Designing an antibody Fv against the ribonuclease VapC

The binder covers a largely acidic surface of the bacterial ribonuclease VapC, where the N-terminus, neighboring helix ends and loops, and a strand near the C-terminus come together.

Target sequence: MTLLDTSALYALASDRDPRHREAVRIAGALAAEEEPLLLHTYILCEAFSLVHRRRGMQAALAMDSGLALHEIVVVDLPLHGRAVARQRSGDSARVSLVDAVSFVVMEDWGIDVAFAFDPDFERAGFRLRGGR

Starting design: VH: QVQLVESGGGVVQPGRSLRLSCAASGFTFSDSNMHWVRQTPDRGLEWVAIIRDNGKIKFYADSVKGRFTISRDNYKNTLYLQMNSLRAEDTAVYFCARSGSSFSMRSVMVYWGQGTLVTVSS VL: DIQMTQSPSTLSASVGDRVTITCRASQSVFNELAWYQQKPGKAPKLLIYKAKRLQTGVPSRFSGSGSGTEFTLTISGLQPDDFVTYYCLQYRGHKTFGQGTKVEIK

Structure prediction before any mutation:
């Protein structure tokens, strides 16, 4: 199972993004491997809002319609609180709340790989499918 | 040829600690994700823990979380399991295993050692 | 943790028989299921991963099927060396084995 990050979703949804071709290649490899994908509801919110703002409502709806095939973790108040506590502890203080939730979910699910173009995953000790 | 040799098993009283070692050869140890798995005649196989090649990410079974610590020394090509607060149910043969993938920790165990026996008895 | 339940616990069969072993997960593991064989006094040997993919060097009489919560190992034409114990393993999350199935000669 691989965590699907906002940066990968945006790169897939925008053919003008410089990472688009690499994102499509990685998505094809994951599909060929039959690799299950997982995301959480803060990624959904962030990715939908970003695609809507940058590419319009039709692009956001198209991206959203494809996500039902993946495992989706609902961020509840206890999970939110654990992510905020991680932000307070220092090592995660520079990362976004969405990334902090991702790190907590990855630990809970035993996930060590993210599909992302975000170096904060690698800094946290996870592996990247994606850039930098 | 991949070889994994476990050591450090023995008889120990409940509540005490024990450290297992696994000496690795025949592959690039520093590129490999590594596991501990244990087995009893009654309960069969039980996965215990995994550690990433760089040692930064570790996952544990719920039965040992907070009591056991997996670690590695990539200079000595050695995997460790520190077992604290031992209980009778921790009695098992402990295997060291190498993942089939050097990339993801979510892969199967392909290469196994012969095991070392740990007995926790009063 | 995801609970894995194997059935049957023990299976009696003859050389040449076709047998099936079932493994059920307490929640979906998608295709992240493996099958292991273990001979007495030996370490486990990987047979099947990703529910249905044969590991290199495993005979084609072994096959896997299923997805989600229910999985089957099938052995078509049992050989003398196949009368041993089999385990399923889920690796979607923190890995869990089934309790095992011993295949005995009838």
């Amino acid at each position: 199972m691989t965590l699907l990050d906002t940066s990968a979703l945006y790169a897939l949804a925008s053919d003008r993004d410089p990472r688009h071709r690499e994102a499509v290649r990685i998505a094809g490899a994951l599909a060929a491997e039959e690799e299950p994908l997982l995301l959480h509801t803060y990624i959904l919110c962030e990715a939908f809002s970003l695609v809507h703002r940058r590419r319009g409502m039709q692009a956001a709806l198209a991206m959203d319609s494809g996500l039902a095939l993946h495992e989706i973790v609902v961020v509840d108040l206890p999970l939110h609180g654990r992510a905020v506590a991680r932000q307070r502890s220092g090592d995660s203080a520079r990362v976004s709340l969405v990334d902090a939730v991702s790190f907590v979910v990855m630990e809970d699910w035993g996930i060590d790989v993210a599909f992302a173009f975000d170096p904060d995953f690698e800094r946290a000790g996870f592996r990247l499918r994606g850039g930098r | 040829q991949v070889q994994l040799v476990e050591s450090g098993g023995g008889v120990v009283q409940p509540g005490r600690s024990l450290r297992l070692s696994c000496a690795a050869s025949g592959f690039t140890f520093s590129d490999s994700n590594m596991h501990w798995v244990r087995q009893t005649p009654d309960r069969g196989l039980e996965w215990v823990a995994i550690i990433r090649d760089n040692g930064k990410i570790k996952f544990y079974a719920d039965s040992v979380k907070g009591r056991f610590t997996i670690s590695r020394d990539n200079y000595k090509n050695t995997l460790y399991l520190q077992m604290n607060s031992l209980r009778a149910e921790d009695t098992a043969v402990y295997f060291c295993a190498r993942s089939g993938s050097s990339f993801s920790m979510r892969s199967v165990m392909v290469y196994w050692g012969q095991g070392t026996l740990v007995t926790v008895s009063s | 943790d995801i609970q894995m339940t194997q059935s049957p616990s023990t299976l009696s069969a003859s050389v040449g028989d076709r047998v099936t072993i079932t493994c059920r997960a307490s929640q979906s593991v998608f295709n992240e299921l493996a099958w292991y064989q273990q001979k007495p006094g030996k370490a486990p040997k990987l047979l099947i991963y990703k529910a249905k993919r044969l590991q290199t060097g495993v005979p084609s009489r072994f096959s896997g099927s299923g997805s989600g919560t229910e999985f089957t190992l099938t052995i078509s034409g049992l050989q003398p060396d196949d009368f041993v114990t089999y385990y399923c393993l889920q690796y979607r999350g923190h890995k869990t084995f089934g309790q095992g199935t011993k295949v005995e000669i009838k």

HC and LC mark the binder's heavy and light chains, each numbered sequentially rather than by an antibody scheme. All structures and outcomes here are computed, with each swap judged by how a predicted interface responds, and nothing is measured.

At the start, the HC loops lie across the target's Glu107 to Val113 and Gly125 to Arg129. The LC meets the target's Met1, Ala32 to Pro36, Glu71 and Trp109.

1. What does HC F103H do in CDR-H3? The variant is predicted to bind more weakly than the starting design. HC Phe103 rests against the target's Val113, Arg127 and Arg129 and makes a backbone hydrogen bond to Arg127. With histidine, the complex has no reliable placement. A smaller, more polar ring probably covers this patch less well.

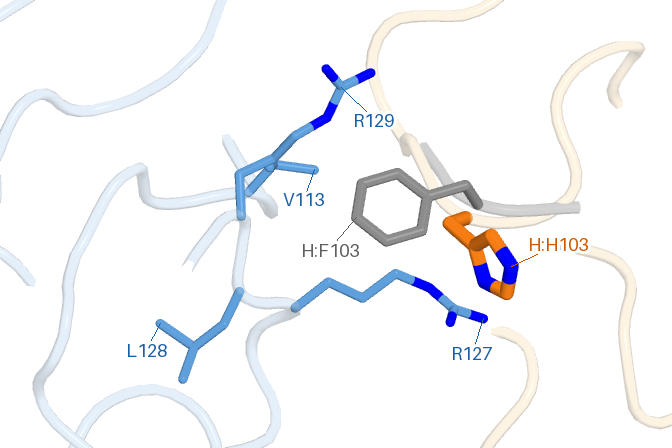
HC F103H overlaid on the earlier pose near target Val113, Arg127 and Arg129, with the old side chain gray, the new one orange and target residues blue. Here and below, any dashes link polar atoms that lie close in one sampled model; a bond that most other predictions lack is treated as absent in the text.

2. How does HC I57S in CDR-H2 fare? Predicted affinity is about the same. HC Ile57 lies against the target's Gly125 and Phe126, whereas serine hydrogen-bonds to the Gly125 backbone, and HC Phe59 loses touch with target Ile111. The polar bond may offset the lost packing. The starting design stays in place.

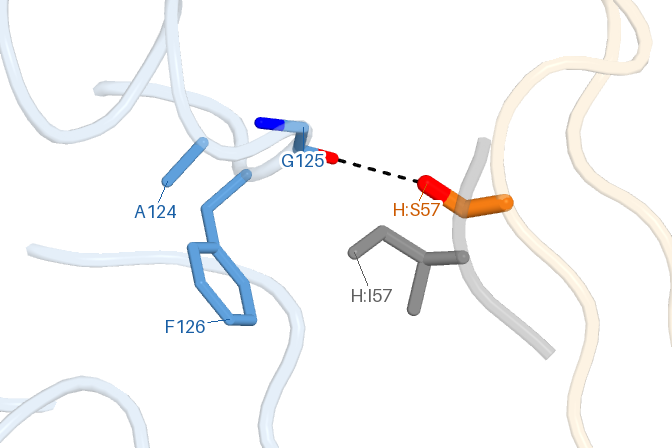
HC I57S beside target Ala124, Gly125 and Phe126.

3. What follows from LC H94Y in CDR-L3? Predicted affinity rises sharply. LC His94 only grazes the target's Glu107, Asp108 and Gly110. Tyrosine hydrogen-bonds to the Glu107 backbone and settles against Trp109 and Gly110, so its longer reach and larger ring seem to fill an underused site. The HC adjusts too: its Arg52 gains a salt bridge to target Asp112, and a backbone bond to target Gly125 passes from HC Arg52 to HC Asn54. This variant becomes the best design so far.

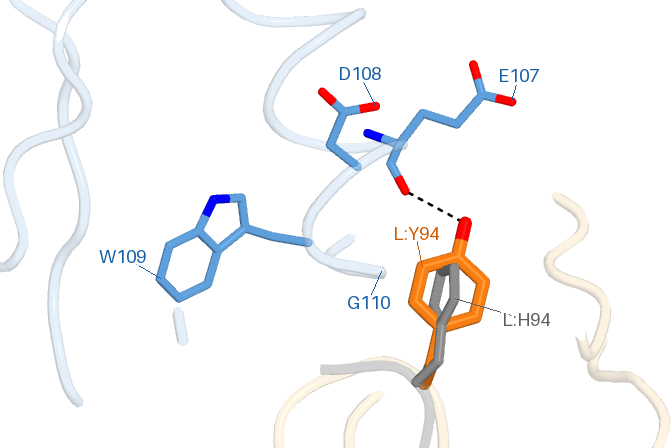
LC H94Y beside target Glu107, Asp108, Trp109 and Gly110.

4. What is the effect of HC F103L? The variant is predicted to bind far worse than the best design so far. The phenyl ring's packing on target Val113, Arg127 and Arg129 gives way to an uncertain pose. Leucine is hydrophobic too, so that property alone seems insufficient here.

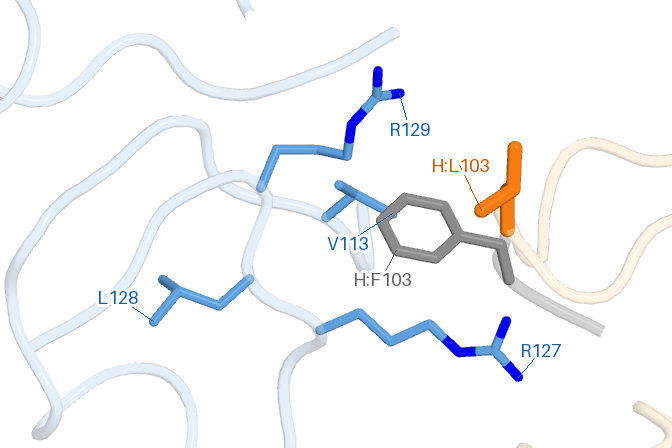
HC F103L near target Val113, Arg127 and Arg129.

5. And HC S104P, next door? Predicted affinity falls steeply. HC Ser104 only brushes the target's Asp112 and Val113, yet with proline the binder finds no dependable position. So little contact hardly explains the loss. Proline restricts the backbone and lacks an amide hydrogen, which may disturb the shape of CDR-H3.

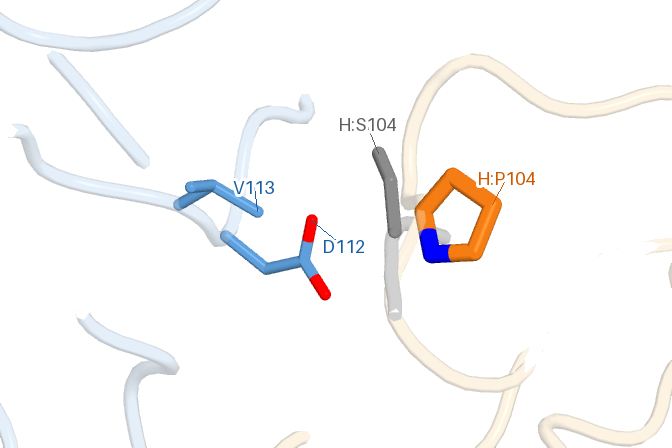
HC S104P overlaid on the earlier pose near target Asp112 and Val113.

6. What happens with LC Y94S? This variant is predicted to bind more weakly. Tyrosine bonds to the target's Glu107 backbone and leans on Trp109 and Gly110, while serine makes no lasting contact. HC Asn54 also loses its bond to target Gly125. Serine keeps a hydroxyl, but apparently on too short a side chain to span the gap.

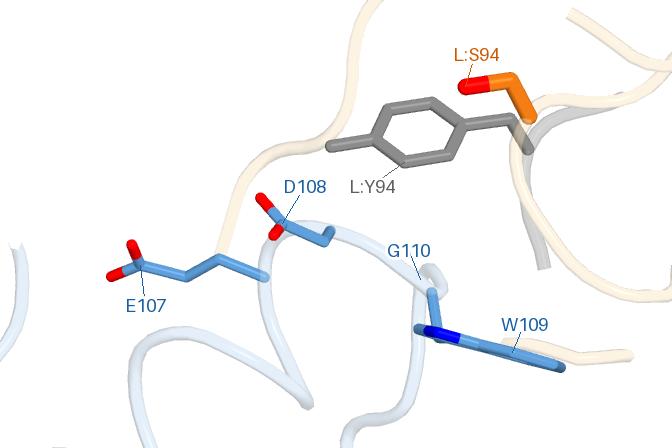
LC Y94S facing target Glu107, Trp109 and Gly110.

7. How does the interface respond to HC F103I? Predicted binding is much weaker. As with leucine, no clear pose replaces the packing on target Val113, Arg127 and Arg129. Both branched side chains lack a broad, flat face, which likely matters for lying against a valine and the long stems of arginines.

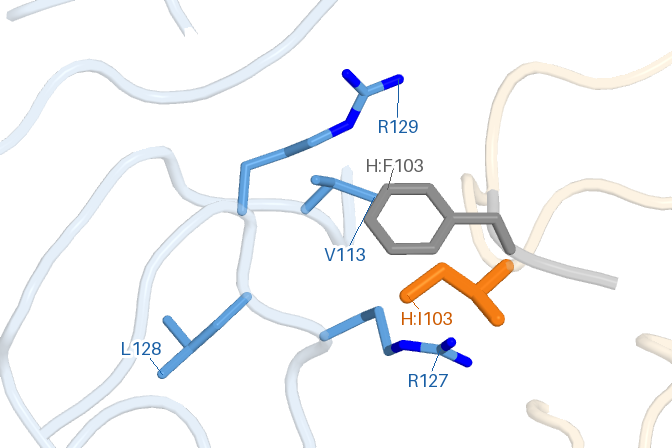
HC F103I overlaid on the earlier pose near target Val113, Arg127 and Arg129.

8. What comes of HC F59L in CDR-H2? Predicted affinity falls. HC Phe59 spans the target's Glu107, Gly110 and Ile111, but leucine reaches only Gly110, and the bond from HC Asn54 to target Gly125 disappears. The LC picks up contacts, including its Phe30 against target Trp109, but these apparently do not make up for the ring's wider coverage.

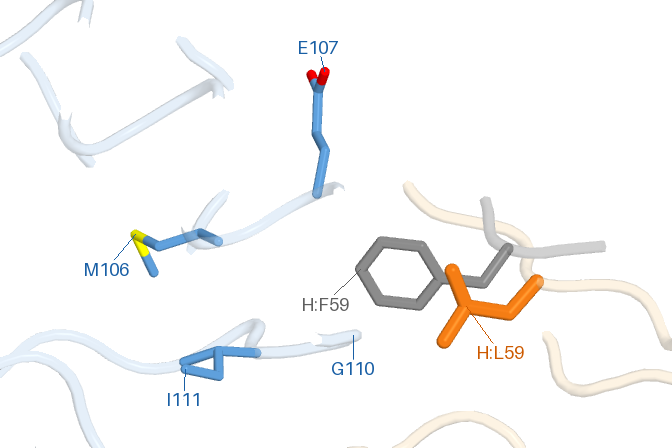
HC F59L beside target Glu107, Gly110 and Ile111.

9. What does LC G93D do in CDR-L3? The variant is predicted to bind far more weakly. LC Gly93 makes only glancing contact with the target's Trp109 and Gly110, and with aspartate the pose becomes uncertain. The cause is unresolved: the loop may need glycine's small size or flexibility, or the acidic surface may repel the new charge.

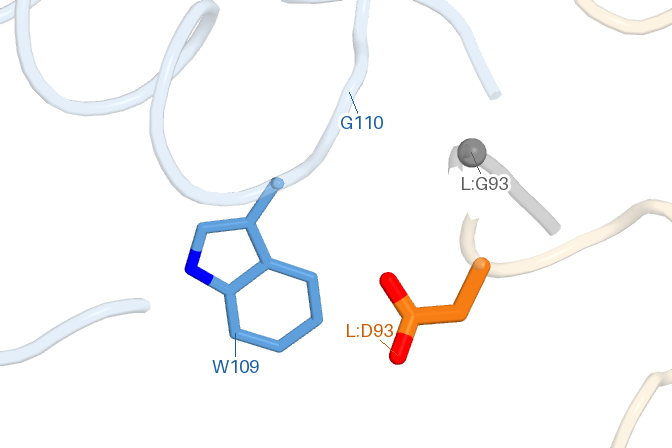
LC G93D near target Trp109 and Gly110.

10. Where does LC Y94Q lead? It brings a large drop in predicted affinity. Tyrosine holds the target's Glu107 backbone, Trp109 and Gly110, whereas the glutamine variant has no trustworthy placement. Glutamine can donate hydrogen bonds, so taken with histidine and serine, it suggests that the site favors a large ring together with a polar tip.

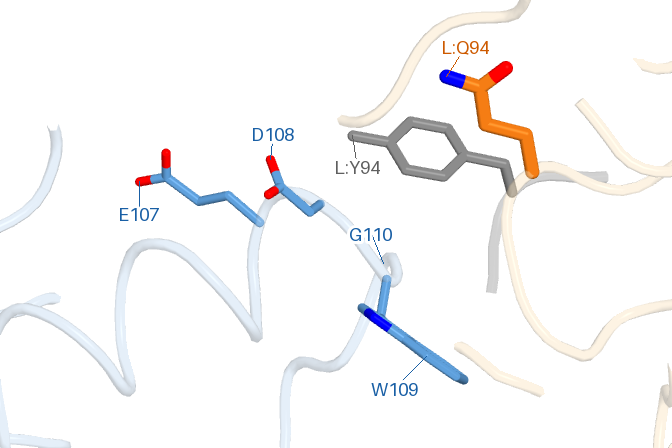
LC Y94Q near target Glu107, Trp109 and Gly110.

11. How does LC E32L in CDR-L1 compare? The variant is predicted to bind more tightly. LC Glu32 sits close to the target's Glu35, one negative charge beside another. Leucine forms no persistent contact in this variant, so the gain probably comes from relieving that repulsion. The swap joins LC H94Y in the best design so far.

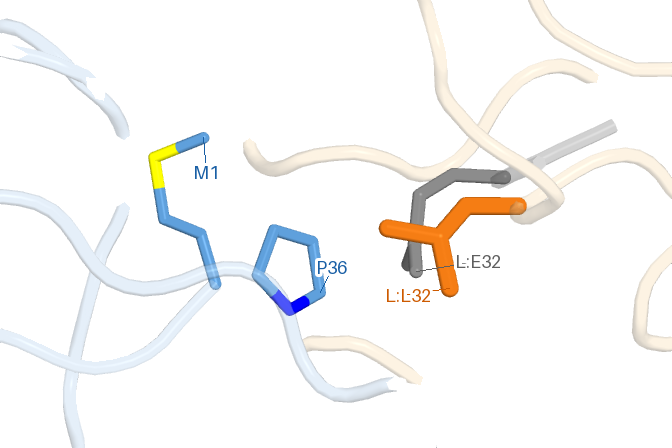
LC E32L near target Met1 and Pro36.

12. What is the result of HC I57A? Predicted affinity falls a long way. Isoleucine covers the target's Gly125 and Phe126, and with alanine no convincing pose emerges. Serine is also small and was tolerated in an earlier background, but it offered a hydrogen bond. Alanine plausibly gives up the packing with nothing in exchange.

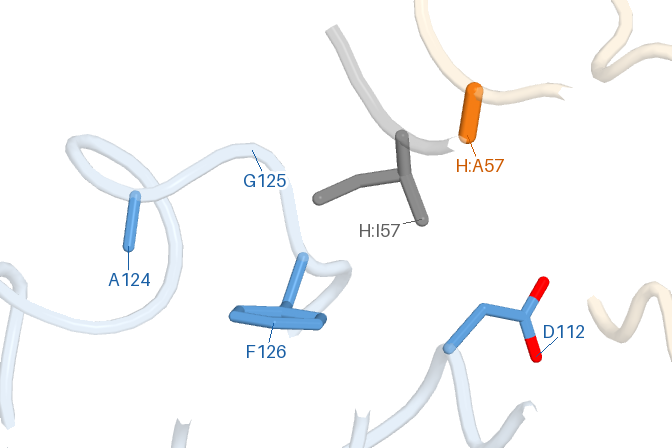
HC I57A near target Gly125 and Phe126.

13. What about HC S107Q in CDR-H3? This variant is predicted to bind far better. HC Ser107 has no stable contact with the target, while the longer glutamine reaches its Asp112 with a hydrogen bond. The surrounding network reorganizes: HC Arg106 forms a salt bridge to Asp112, HC Ser104 lets go of it, and HC Arg52 leaves it for the backbone of target Gly125 and Phe126. The gain may reflect both the new bond and this rearrangement. The swap is carried into the best design so far.

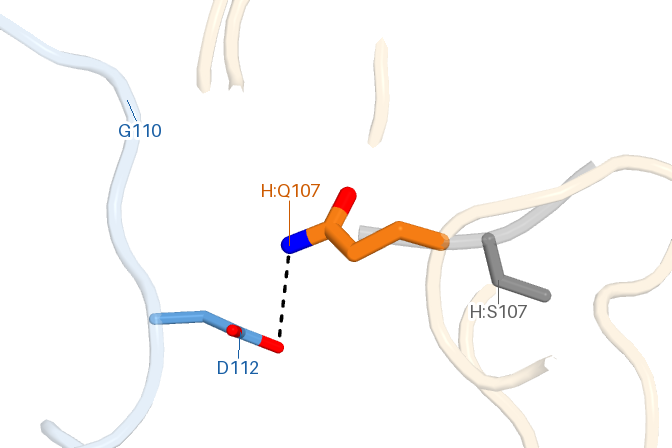
HC S107Q beside target Gly110 and Asp112.

14. What does HC I57E bring? The variant is predicted to bind much worse. Glutamate still touches the target's Phe126, but gives up isoleucine's contact with Gly125 and places a negative charge near Glu107. Nearby, HC Lys56 comes off target Gly125 and HC Phe59 comes off target Ile111. Charge repulsion likely unsettles this part of CDR-H2.

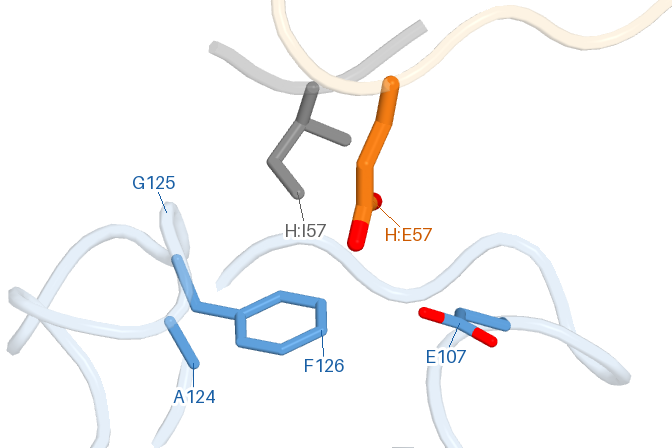
HC I57E near target Glu107, Gly125 and Phe126.

15. How does HC F103Y turn out? Predicted affinity is essentially unchanged. In the best design so far, HC Phe103 now nestles against the target's Leu30, Glu33, Glu35, Val113 and Arg129, whereas tyrosine lies on Arg127 and Arg129. Given the results for histidine, leucine and isoleucine, a six-membered aromatic ring seems to matter more than its exact partners. Phenylalanine stays.

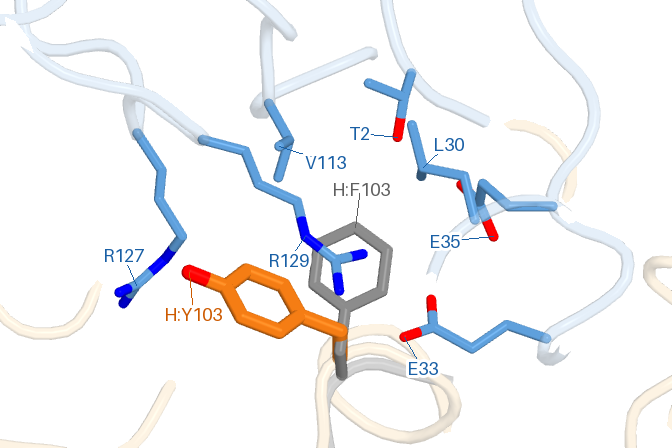
HC F103Y among target Leu30, Glu33, Glu35, Val113, Arg127 and Arg129.

16. What does HC K56R do in CDR-H2? The variant is predicted to bind about as well as the best design so far. Both side chains rest on the target's Gly125, and arginine adds hydrogen bonds to the backbone of Glu122 and Arg123. The contacts do not explain why these bonds bring no clear gain. Lysine is retained.

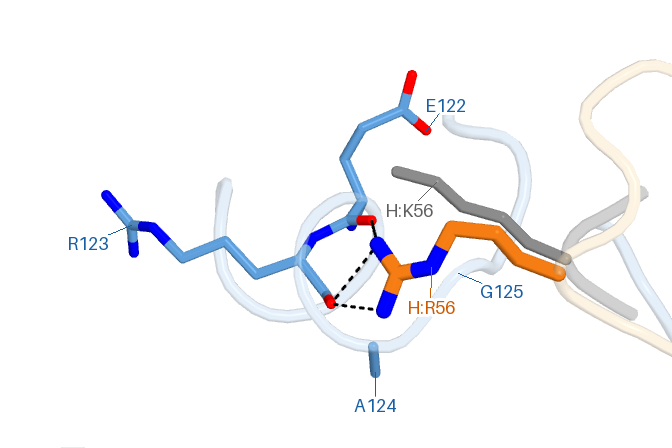
HC K56R beside target Glu122, Arg123 and Gly125.

The best design overall is the variant from trial 13, carrying LC E32L/H94Y and HC S107Q. It is predicted to bind far more tightly than the starting design, with a confidently modelled interface in which LC Leu32 now packs against the target's Met1 and Pro36.

Final design: VH: QVQLVESGGGVVQPGRSLRLSCAASGFTFSDSNMHWVRQTPDRGLEWVAIIRDNGKIKFYADSVKGRFTISRDNYKNTLYLQMNSLRAEDTAVYFCARSGSSFSMRQVMVYWGQGTLVTVSS VL: DIQMTQSPSTLSASVGDRVTITCRASQSVFNLLAWYQQKPGKAPKLLIYKAKRLQTGVPSRFSGSGSGTEFTLTISGLQPDDFVTYYCLQYRGYKTFGQGTKVEIK

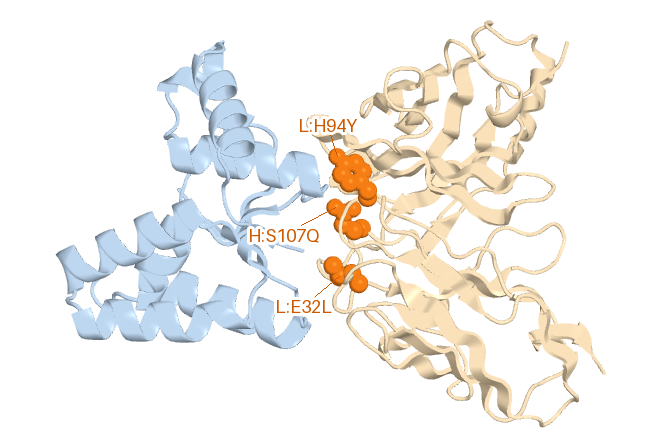
The whole final complex, with the target pale blue, the binder pale orange and the side chains that differ from the start as orange spheres.

What does this target want from a binder? The predictions favor aromatic rings at three sites: phenylalanine or tyrosine at HC 103 by the target's Arg129, phenylalanine at HC 59 over the target's Glu107, Gly110 and Ile111, and tyrosine at LC 94, reaching the target's Trp109 and Glu107 backbone. They also favor glutamine at HC 107 to bond with target Asp112, and uncharged leucine over glutamate at LC 32. HC 57 appears to need either isoleucine's packing or serine's hydrogen bond at target Gly125, while HC 56 accepts lysine or arginine.

Positive side chains complement the acidic surface in the final model, with HC Arg106 pairing with target Glu35 and Asp112, LC Lys50 with target Glu35, and LC Arg53 with target Glu34, although no swap tests them. The predictions argue against acidic residues at HC 57, LC 32 and LC 93, alanine at HC 57, proline at HC 104, and smaller or nonaromatic replacements for the three rings.